Biochemist: The target is a permuted papain-like amidase of the YaeF/Yiix C92 family, from Prevotellaceae.

Target sequence: MVTQGFSQITLRHITNTSLLRDGDLMFCVSGKPSAITDVTHGIDEMGINHVAIFHKDKNGSYAIEAIHKGVCINPIDSFINANKGNDGNQKIIIGRINHDFIDISKSIRNALKYVGRPYDFYFEPSDSAIYCSELVQISFVDHKGKLIFHTIPMSFHDKSGEITSFWKEYYSKAGMAVPENTPGTNPGELSREKIIKMLYIIM

Starting binder: MKKKLSDFEIALLIQPIADKVEEASKRKGLSEPLALKIIDAAREKLEKKNYYPSFLVLFKSIIDTFDEKEKEEVKKFLR

Predicted complex (target, then binder):
């Protein structure tokens, strides 16, 4: 292990999950541009398109995540295989919140109570359907039971300052306006939260 | 003493019901309010009772609490 005075963005490469702890956040870096990464900004400008919660149970290690089939629990090896590419561009970044700022047990229990909720394909404020970063935002609490992550105004603009044609068409097909400036989250913004210390990279 | 199911154990038991309900909503038009009602009812039953002999017994116990119109919708979309 390298023990010198590295910044939190200098990440140790790991090949297994033995160092992960309950409540660690698993940020998925896309190997290529995507509709989500075109309009969001991850830590170090990484294209982060997904986030999941690590949970260690007596029977094994798991990801708690909101994916297109809904909020679910997946074995950790299945999660890694789904989110790690062979070329090194698609990878997983592990972030950890100091236990002084988070009630890990309660945050995990909160996330588990959302299992079975459908995926929110339209990123609406209601928690009846849930998207990936929203699961983290509504589940993670401090020791007083108060949310530690808060919504931001949603943006569907790319770097040129325009709402992308993808998102215009996406909402048009649903008969909806693009929900610009509505309360929401995204995994890129979440990865930039200062209370999250980035520790490891799985590639 | 009897053991209560942990939150994790309840979540694992909810998943196959959630998968079935999601498939019915996606492919057959099961209404979202009824889909959520099924999931909420499953969680409530598992929180109160720490044992069901099978998935089918649990699912049937949920549906038996529904009115006749809801039961017909479930029969139509959840096979």
């Amino acid at each position: 292990m390298v023990t010198q005075g590295f910044s939190q963005i200098t990440l140790r490469h790991i090949t297994n999950t033995s160092l992960l702890r309950d409540g660690d956040l698993m940020f998925c870096v896309s190997g290529k541009p995507s509709a989500i990464t075109d309009v969001t900004h991850g830590i170090d400008e990484m294209g982060i398109n997904h986030v999941a919660i690590f949970h260690k149970d007596k029977n094994g290690s798991y990801a708690i995540e909101a994916i297109h089939k809904g909020v679910c629990i997946n074995p950790i090896d299945s999660f890694i295989n789904a989110n790690k590419g062979n070329d090194g561009n698609q990878k997983i970044i592990i972030g950890r919140i100091n236990h002084d700022f988070i009630d890990i047990s309660k945050s995990i229990r909160n996330a588990l109570k959302y299992v079975g909720r459908p995926y929110d394909f339209y990123f609406e404020p209601s928690d009846s359907a849930i998207y990936c970063s929203e699961l983290v935002q509504i589940s993670f609490v401090d020791h007083k039971g108060k949310l530690i992550f808060h919504t931001i105004p949603m943006s569907f603009h790319d770097k040129s300052g325009e709402i992308t044609s993808f998102w215009k068409e996406y909402y048009s097909k649903a008969g909806m306006a693009v929900p610009e400036n509505t309360p929401g989250t995204n995994p890129g913004e979440l990865s930039r939260e200062k209370i999250i210390k980035m520790l490891y990279i799985i590639m | 003493m009897k053991k209560k199911l942990s939150d994790f154990e309840i979540a694992l038991l909810i998943q196959p019901i959630a998968d079935k309900v999601e498939e019915a909503s996606k492919r057959k038009g099961l209404s979202e309010p009824l889909a959520l009602k099924i999931i909420d009812a499953a969680r409530e039953k598992l929180e109160k009772k720490n044992y069901y002999p099978s998935f089918l017994v649990l699912f049937k116990s949920i549906i038996d609490t529904f009115d006749e119109k809801e039961k017909e919708e479930v029969k139509k979309f959840l096979r």

Structural biologist: All the structures and binding effects here come from calculation rather than measurement.

Biochemist: The first mutant changes L to V at position 36, in the binder's second helix, where leucine touches P118 in a target loop. What happens?

Structural biologist: Predicted affinity rises, and this becomes the template. V36 touches the target's R117 and S128 as well as P118. The binder's E32 also gains a hydrogen bond to S128, and its D40 a salt bridge with R117. The shorter side chain probably lets the helix settle closer to the target.

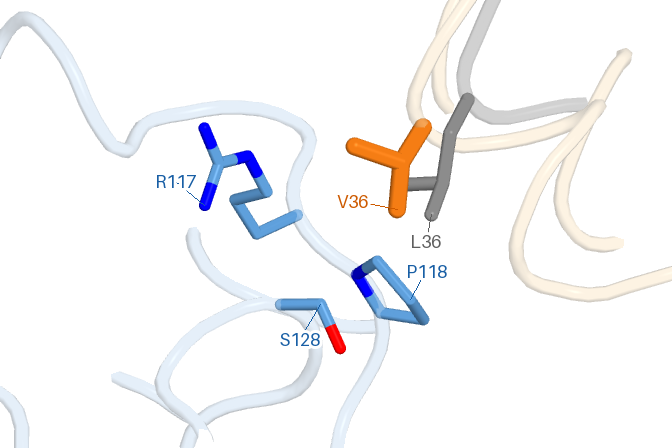
L to V at binder position 36, with the old side chain gray, the new one orange, and target residues R117, P118 and S128 blue. The close-ups each come from a single predicted structure, whose polar contacts are dashed; the description keeps to bonds found in a majority of the models.

Biochemist: Next come K to R at position 4, a loop residue without lasting target contact, and E to Q at position 32, which touches the target's P118 and hydrogen bonds to S128.

Structural biologist: The pair is predicted to be harmless but no help, so the template stays. R4 also stays clear of the target. Q32 keeps the P118 contact and loses the hydrogen bond, which may therefore be worth little.

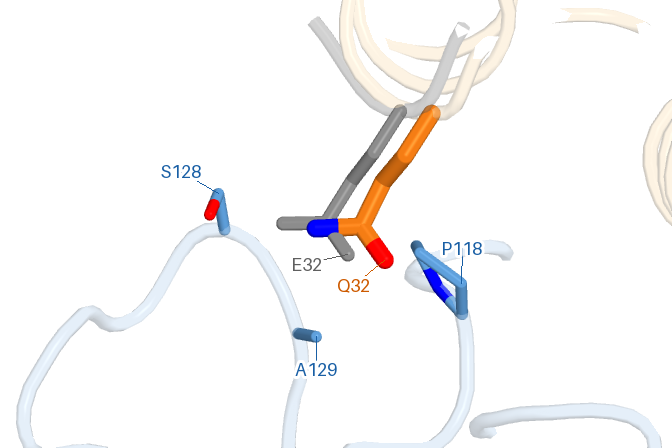
E to Q at binder position 32, beside target P118, S128 and A129.

Biochemist: What about L to T at position 12, in the first helix against the target's I73, with E to D at position 32, next to its P118 and S128?

Structural biologist: That is expected to be a weaker binder. T12 only grazes I73, and D32 has no lasting contact. Both side chains are smaller and may fall short of their partners, though either edit could be responsible.

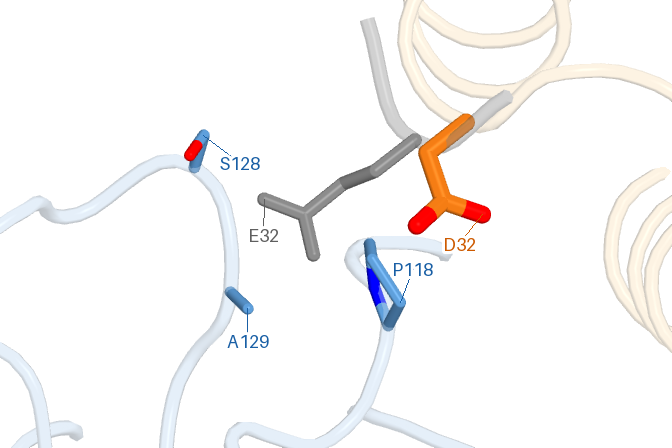
E to D at binder position 32, near target P118, S128 and A129.

Biochemist: Now E to L at position 32, again by the target's P118 and S128, and I to L at position 39, which lies against its G116.

Structural biologist: Predicted affinity falls sharply. L32 touches P118 and S128 without a hydrogen bond, and L39 still meets G116, but the binder's V36 loses P118. Altered side-chain shape may unsettle the second helix, although I cannot separate the edits.

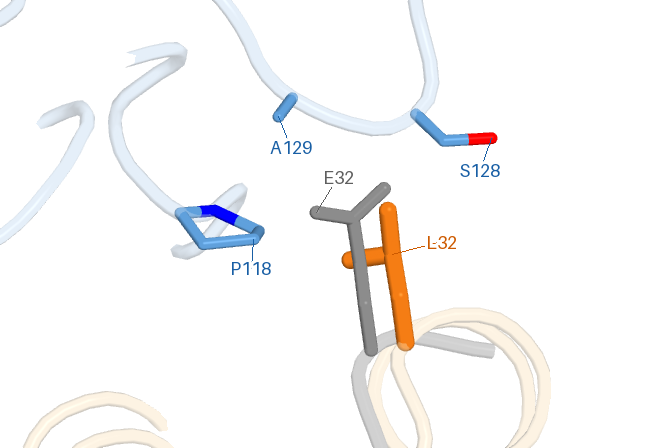
E to L at binder position 32, with target P118, S128 and A129.

Biochemist: Suppose I to L at position 39, on the target's G116, comes with L to R at position 12, on its I73.

Structural biologist: The calculation strongly disfavors that. R12 only brushes the target's Y62 and I73, L39 keeps G116, and the binder's E22 loses the target's K69. Both mutants containing L39 fare very poorly, so branching near the backbone may matter there. Still, a charged arginine beside hydrophobic I73 is also suspect.

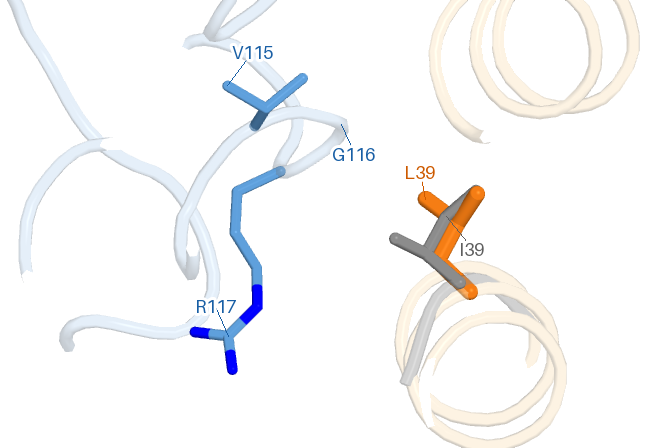
I to L at binder position 39, beside target V115, G116 and R117.

Biochemist: And E to Q at position 32 alone, changing the residue that touches the target's P118 and bonds to S128?

Structural biologist: Predicted affinity is about the same, and the template stands. Q32 retains only the P118 contact. Neither the charge nor the hydrogen bond seems essential when a polar side chain of similar length takes over.

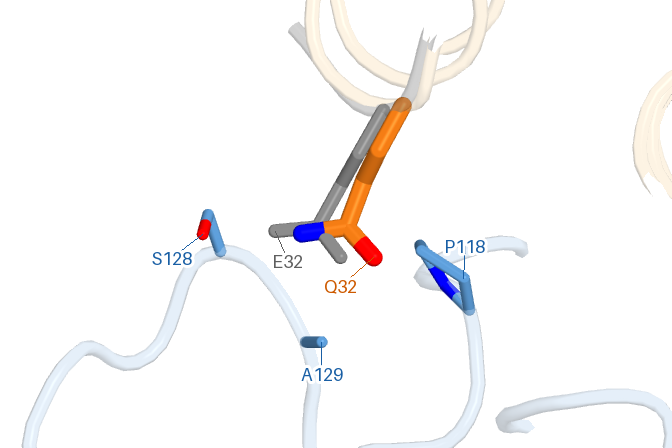
E to Q at binder position 32, with target P118, S128 and A129.

Biochemist: In the first helix, take F to K at position 8 and Q to Y at position 15. F8 sits among the target's H55, D57, Y62, I73 and L112. Q15 touches its C72 and I73 and hydrogen bonds to the I73 backbone.

Structural biologist: This mutant is far inferior by the score, and its placement is too uncertain to assign contacts. Lysine probably replaces the ring poorly in a largely hydrophobic pocket, while tyrosine may be unable to reproduce glutamine's backbone bond.

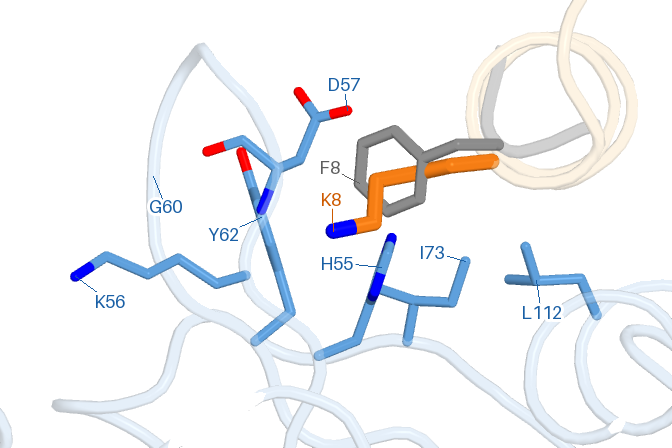
F to K at binder position 8, overlaid on the template's pose, with target H55, K56, D57, G60, Y62, I73 and L112.

Biochemist: How about F to M at position 8, in that pocket, plus R to M at position 43? The binder's R43 touches the target's K113 and hydrogen bonds to the backbone of K113 and V115.

Structural biologist: It is expected to be a much weaker binder, again without a reliable docking arrangement. Methionine is hydrophobic, but it has neither phenylalanine's flat ring nor arginine's hydrogen bond donors. Either loss could matter.

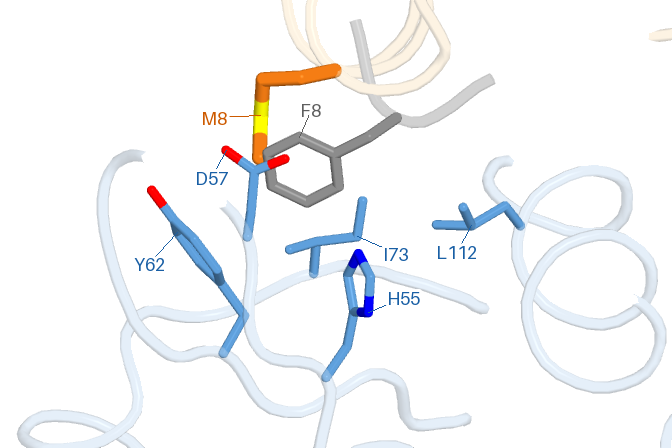
F to M at binder position 8, overlaid on the template's pose, with target H55, D57, Y62, I73 and L112.

Biochemist: Next is S to T at position 6, a binder loop residue that makes no persistent contact with the target.

Structural biologist: The calculation is essentially indifferent, and the edit is not kept. T6 does not engage the target either, so its extra methyl group presumably has nothing to add.

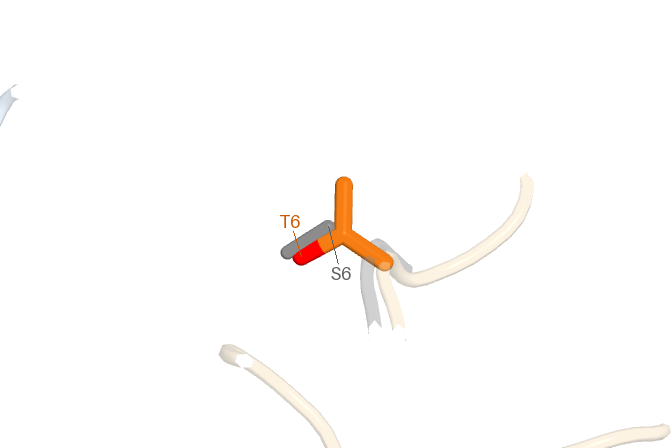
S to T at binder position 6, with no target residue near enough to draw.

Biochemist: And S to G at position 54, another loop residue away from the target?

Structural biologist: Predicted affinity hardly moves, leaving the template as it is. G54 remains off the interface, and the loop appears to tolerate the added flexibility.

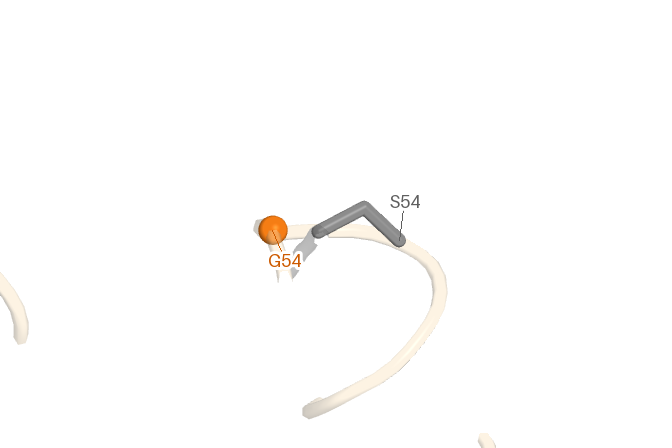
S to G at binder position 54, with no target residue within drawing range.

Biochemist: Now F to N at position 8, in the pocket by the target's Y62 and I73, with I to Y at position 39, against its G116.

Structural biologist: Together they are predicted to be very harmful, and no trustworthy pose emerges. Small, polar asparagine would probably leave the pocket underfilled, while bulky tyrosine may not fit against the glycine backbone.

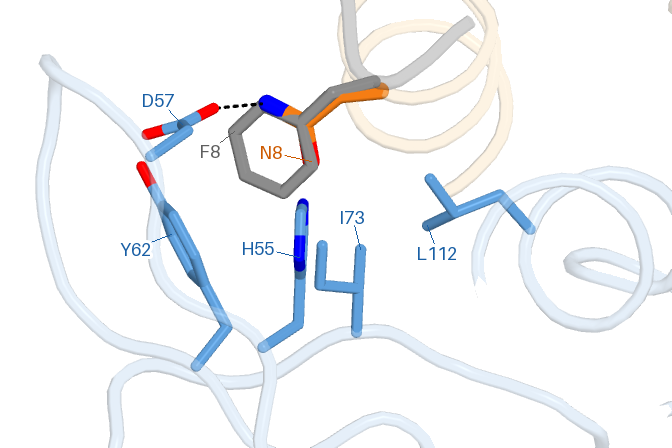
F to N at binder position 8, among target H55, D57, Y62, I73 and L112.

Biochemist: What does D to E at position 7 do? The aspartate, in the first helix, touches R109 and L112 on a target helix.

Structural biologist: It is about level with the template by the score and is not adopted. E7 keeps both contacts and also reaches the target's K113. A longer acidic side chain suits these basic neighbours, but their flexibility and exposure to water may limit any gain.

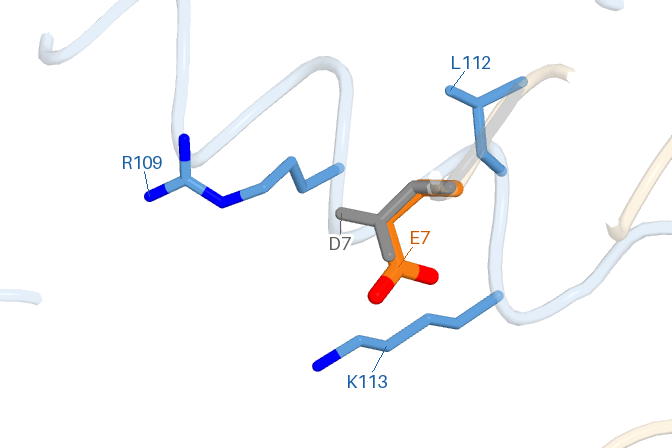
D to E at binder position 7, beside target R109, L112 and K113.

Biochemist: Then F to N at position 8, in its pocket, is paired with I to F at position 14, which in the template touches the target's V115.

Structural biologist: Predicted affinity falls steeply, and the binder cannot be placed with confidence. Any benefit from a ring at position 14 evidently fails to compensate for the change in the pocket, and that ring may itself crowd V115.

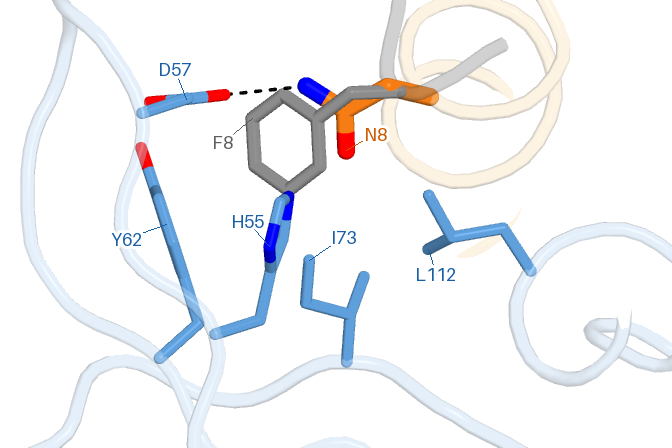
F to N at binder position 8, surrounded by target H55, D57, Y62, I73 and L112.

Biochemist: At the same sites, facing the target's pocket and V115, what about F to R at position 8 and I to L at position 14?

Structural biologist: They are heavily disfavored by the calculation, with the pose unresolved. Arginine might in principle pair with the target's D57, but burying its charge is probably costly. Every replacement of F8 so far accompanies a large predicted loss, which implicates the ring, although each comes with another edit.

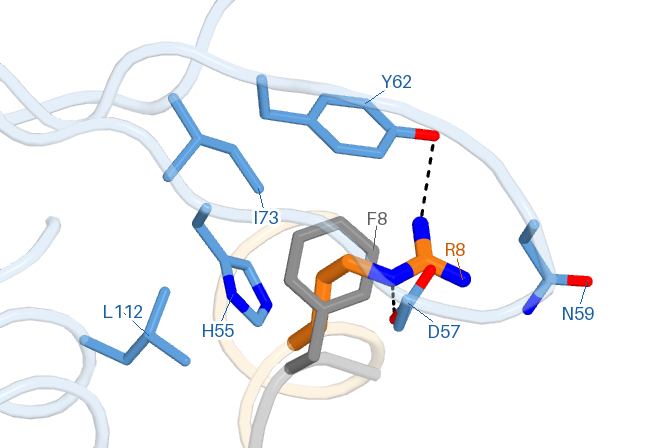
F to R at binder position 8, with target H55, D57, N59, Y62, I73 and L112.

Biochemist: Consider A to P at position 18, in the first helix against the target's G116, and E to Y at position 32, by its P118 and S128.

Structural biologist: A much weaker binder is expected. P18 still touches G116, while Y32 touches the target's P118 and A129 and hydrogen bonds to its Y119 backbone. However, the binder's I14 loses V115, and its D19 and E22 lose K69. Those losses all lie along the first helix, suggesting that proline distorts it, though tyrosine may contribute.

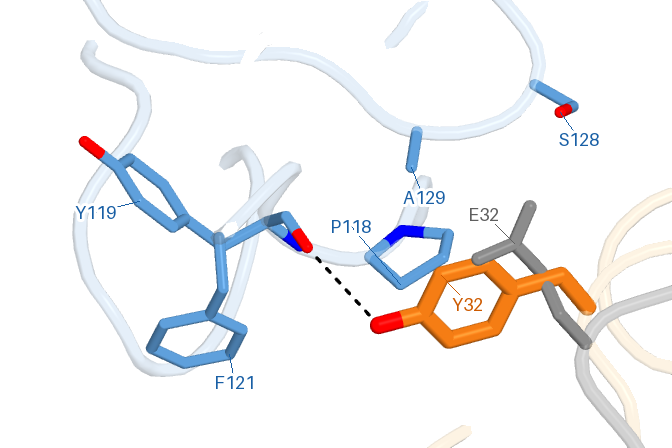
E to Y at binder position 32, near target P118, Y119, F121, S128 and A129.

Biochemist: Next are Q to W at position 15, which meets the target's C72 and bonds to its I73 backbone, and E to D at position 22, which touches its K69.

Structural biologist: The combination is predicted to be severely harmful, leaving no dependable pose. As with tyrosine, a large ring at position 15 may crowd the target strand and forfeit the hydrogen bond. The shorter D22 could also struggle to reach K69.

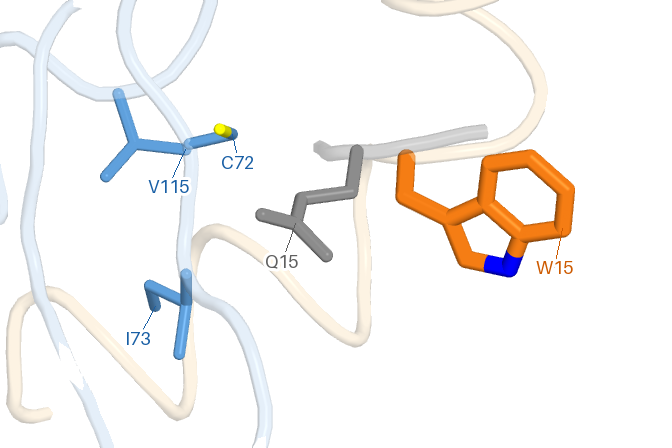
Q to W at binder position 15, overlaid on the template's pose, with target C72, I73 and V115.

Biochemist: What about D to E at position 7, by the target's R109 and L112, with I to L at position 63, a third-helix residue off the interface?

Structural biologist: This mutant is superior by the score, and both edits enter the template. E7 again adds K113, while L63 stays away from the target. Since E7 alone makes little difference, the gain seems to need L63, either itself or in combination. The contacts do not explain it, though better packing within the binder is possible.

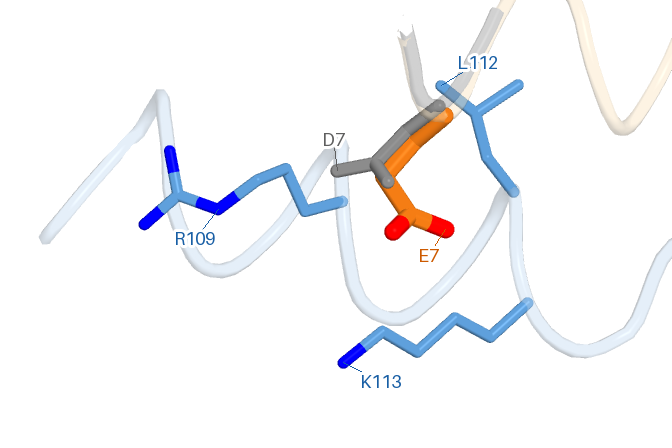
D to E at binder position 7, with target R109, L112 and K113.

Biochemist: And E to R at position 22, where the glutamate touches the target's K69?

Structural biologist: Predicted affinity falls, so the template is retained. R22 still touches K69, but the binder loses D19's salt bridge to that lysine and E32's hydrogen bond to the target's S128. A positive charge beside K69 probably repels it and shifts the fit.

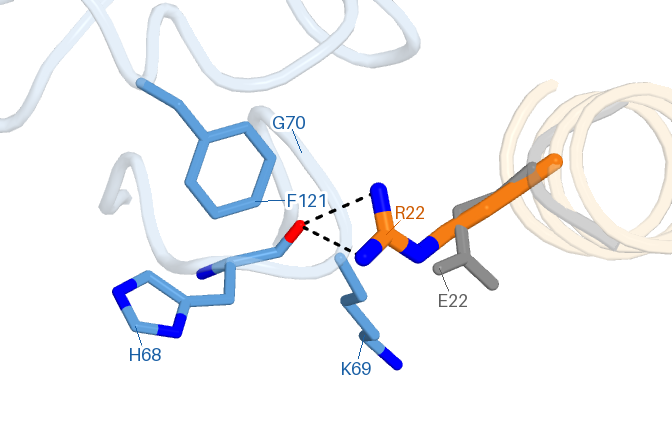
E to R at binder position 22, near target H68, K69, G70 and F121.

Biochemist: Which design comes out best overall?

Structural biologist: The one carrying D to E at position 7, L to V at position 36 and I to L at position 63. It is expected to be a stronger binder than the start, with a confidently modelled interface.

Final binder: MKKKLSEFEIALLIQPIADKVEEASKRKGLSEPLAVKIIDAAREKLEKKNYYPSFLVLFKSILDTFDEKEKEEVKKFLR

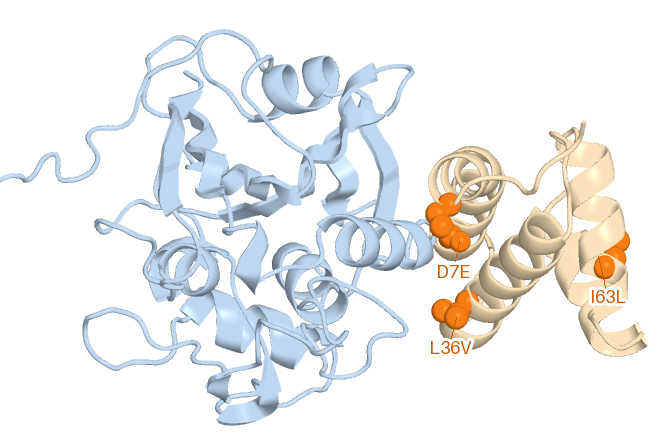
The final complex, with the target pale blue, the binder pale orange and side chains that differ from the start as orange spheres.

Biochemist: So what does this target want from a binder?

Structural biologist: On the binder's first helix, the predictions favor phenylalanine at position 8, in the pocket of target H55, D57, Y62, I73 and L112, and glutamine at 15, bonding to the I73 backbone. Nonpolar A11, I14 and A18 cover the target's L112, V115 and G116. Acidic residues suit position 7, near its R109 and K113, and positions 19 and 22, near its K69.

On the second helix, they favor compact valine at 36 against the target's P118, isoleucine at 39 against G116, aspartate at 40 to pair with R117, and arginine at 43 to bond to the backbone of L112, K113 and V115. Position 32 accepts glutamate or glutamine, and leucine is favored at 63, away from the interface, at least alongside E7.

The calculations argue against arginine at 22. On the less certain evidence of paired edits, they also disfavor replacing F8, I39 or R43, polar residues at 12, large rings at 15 and proline at 18.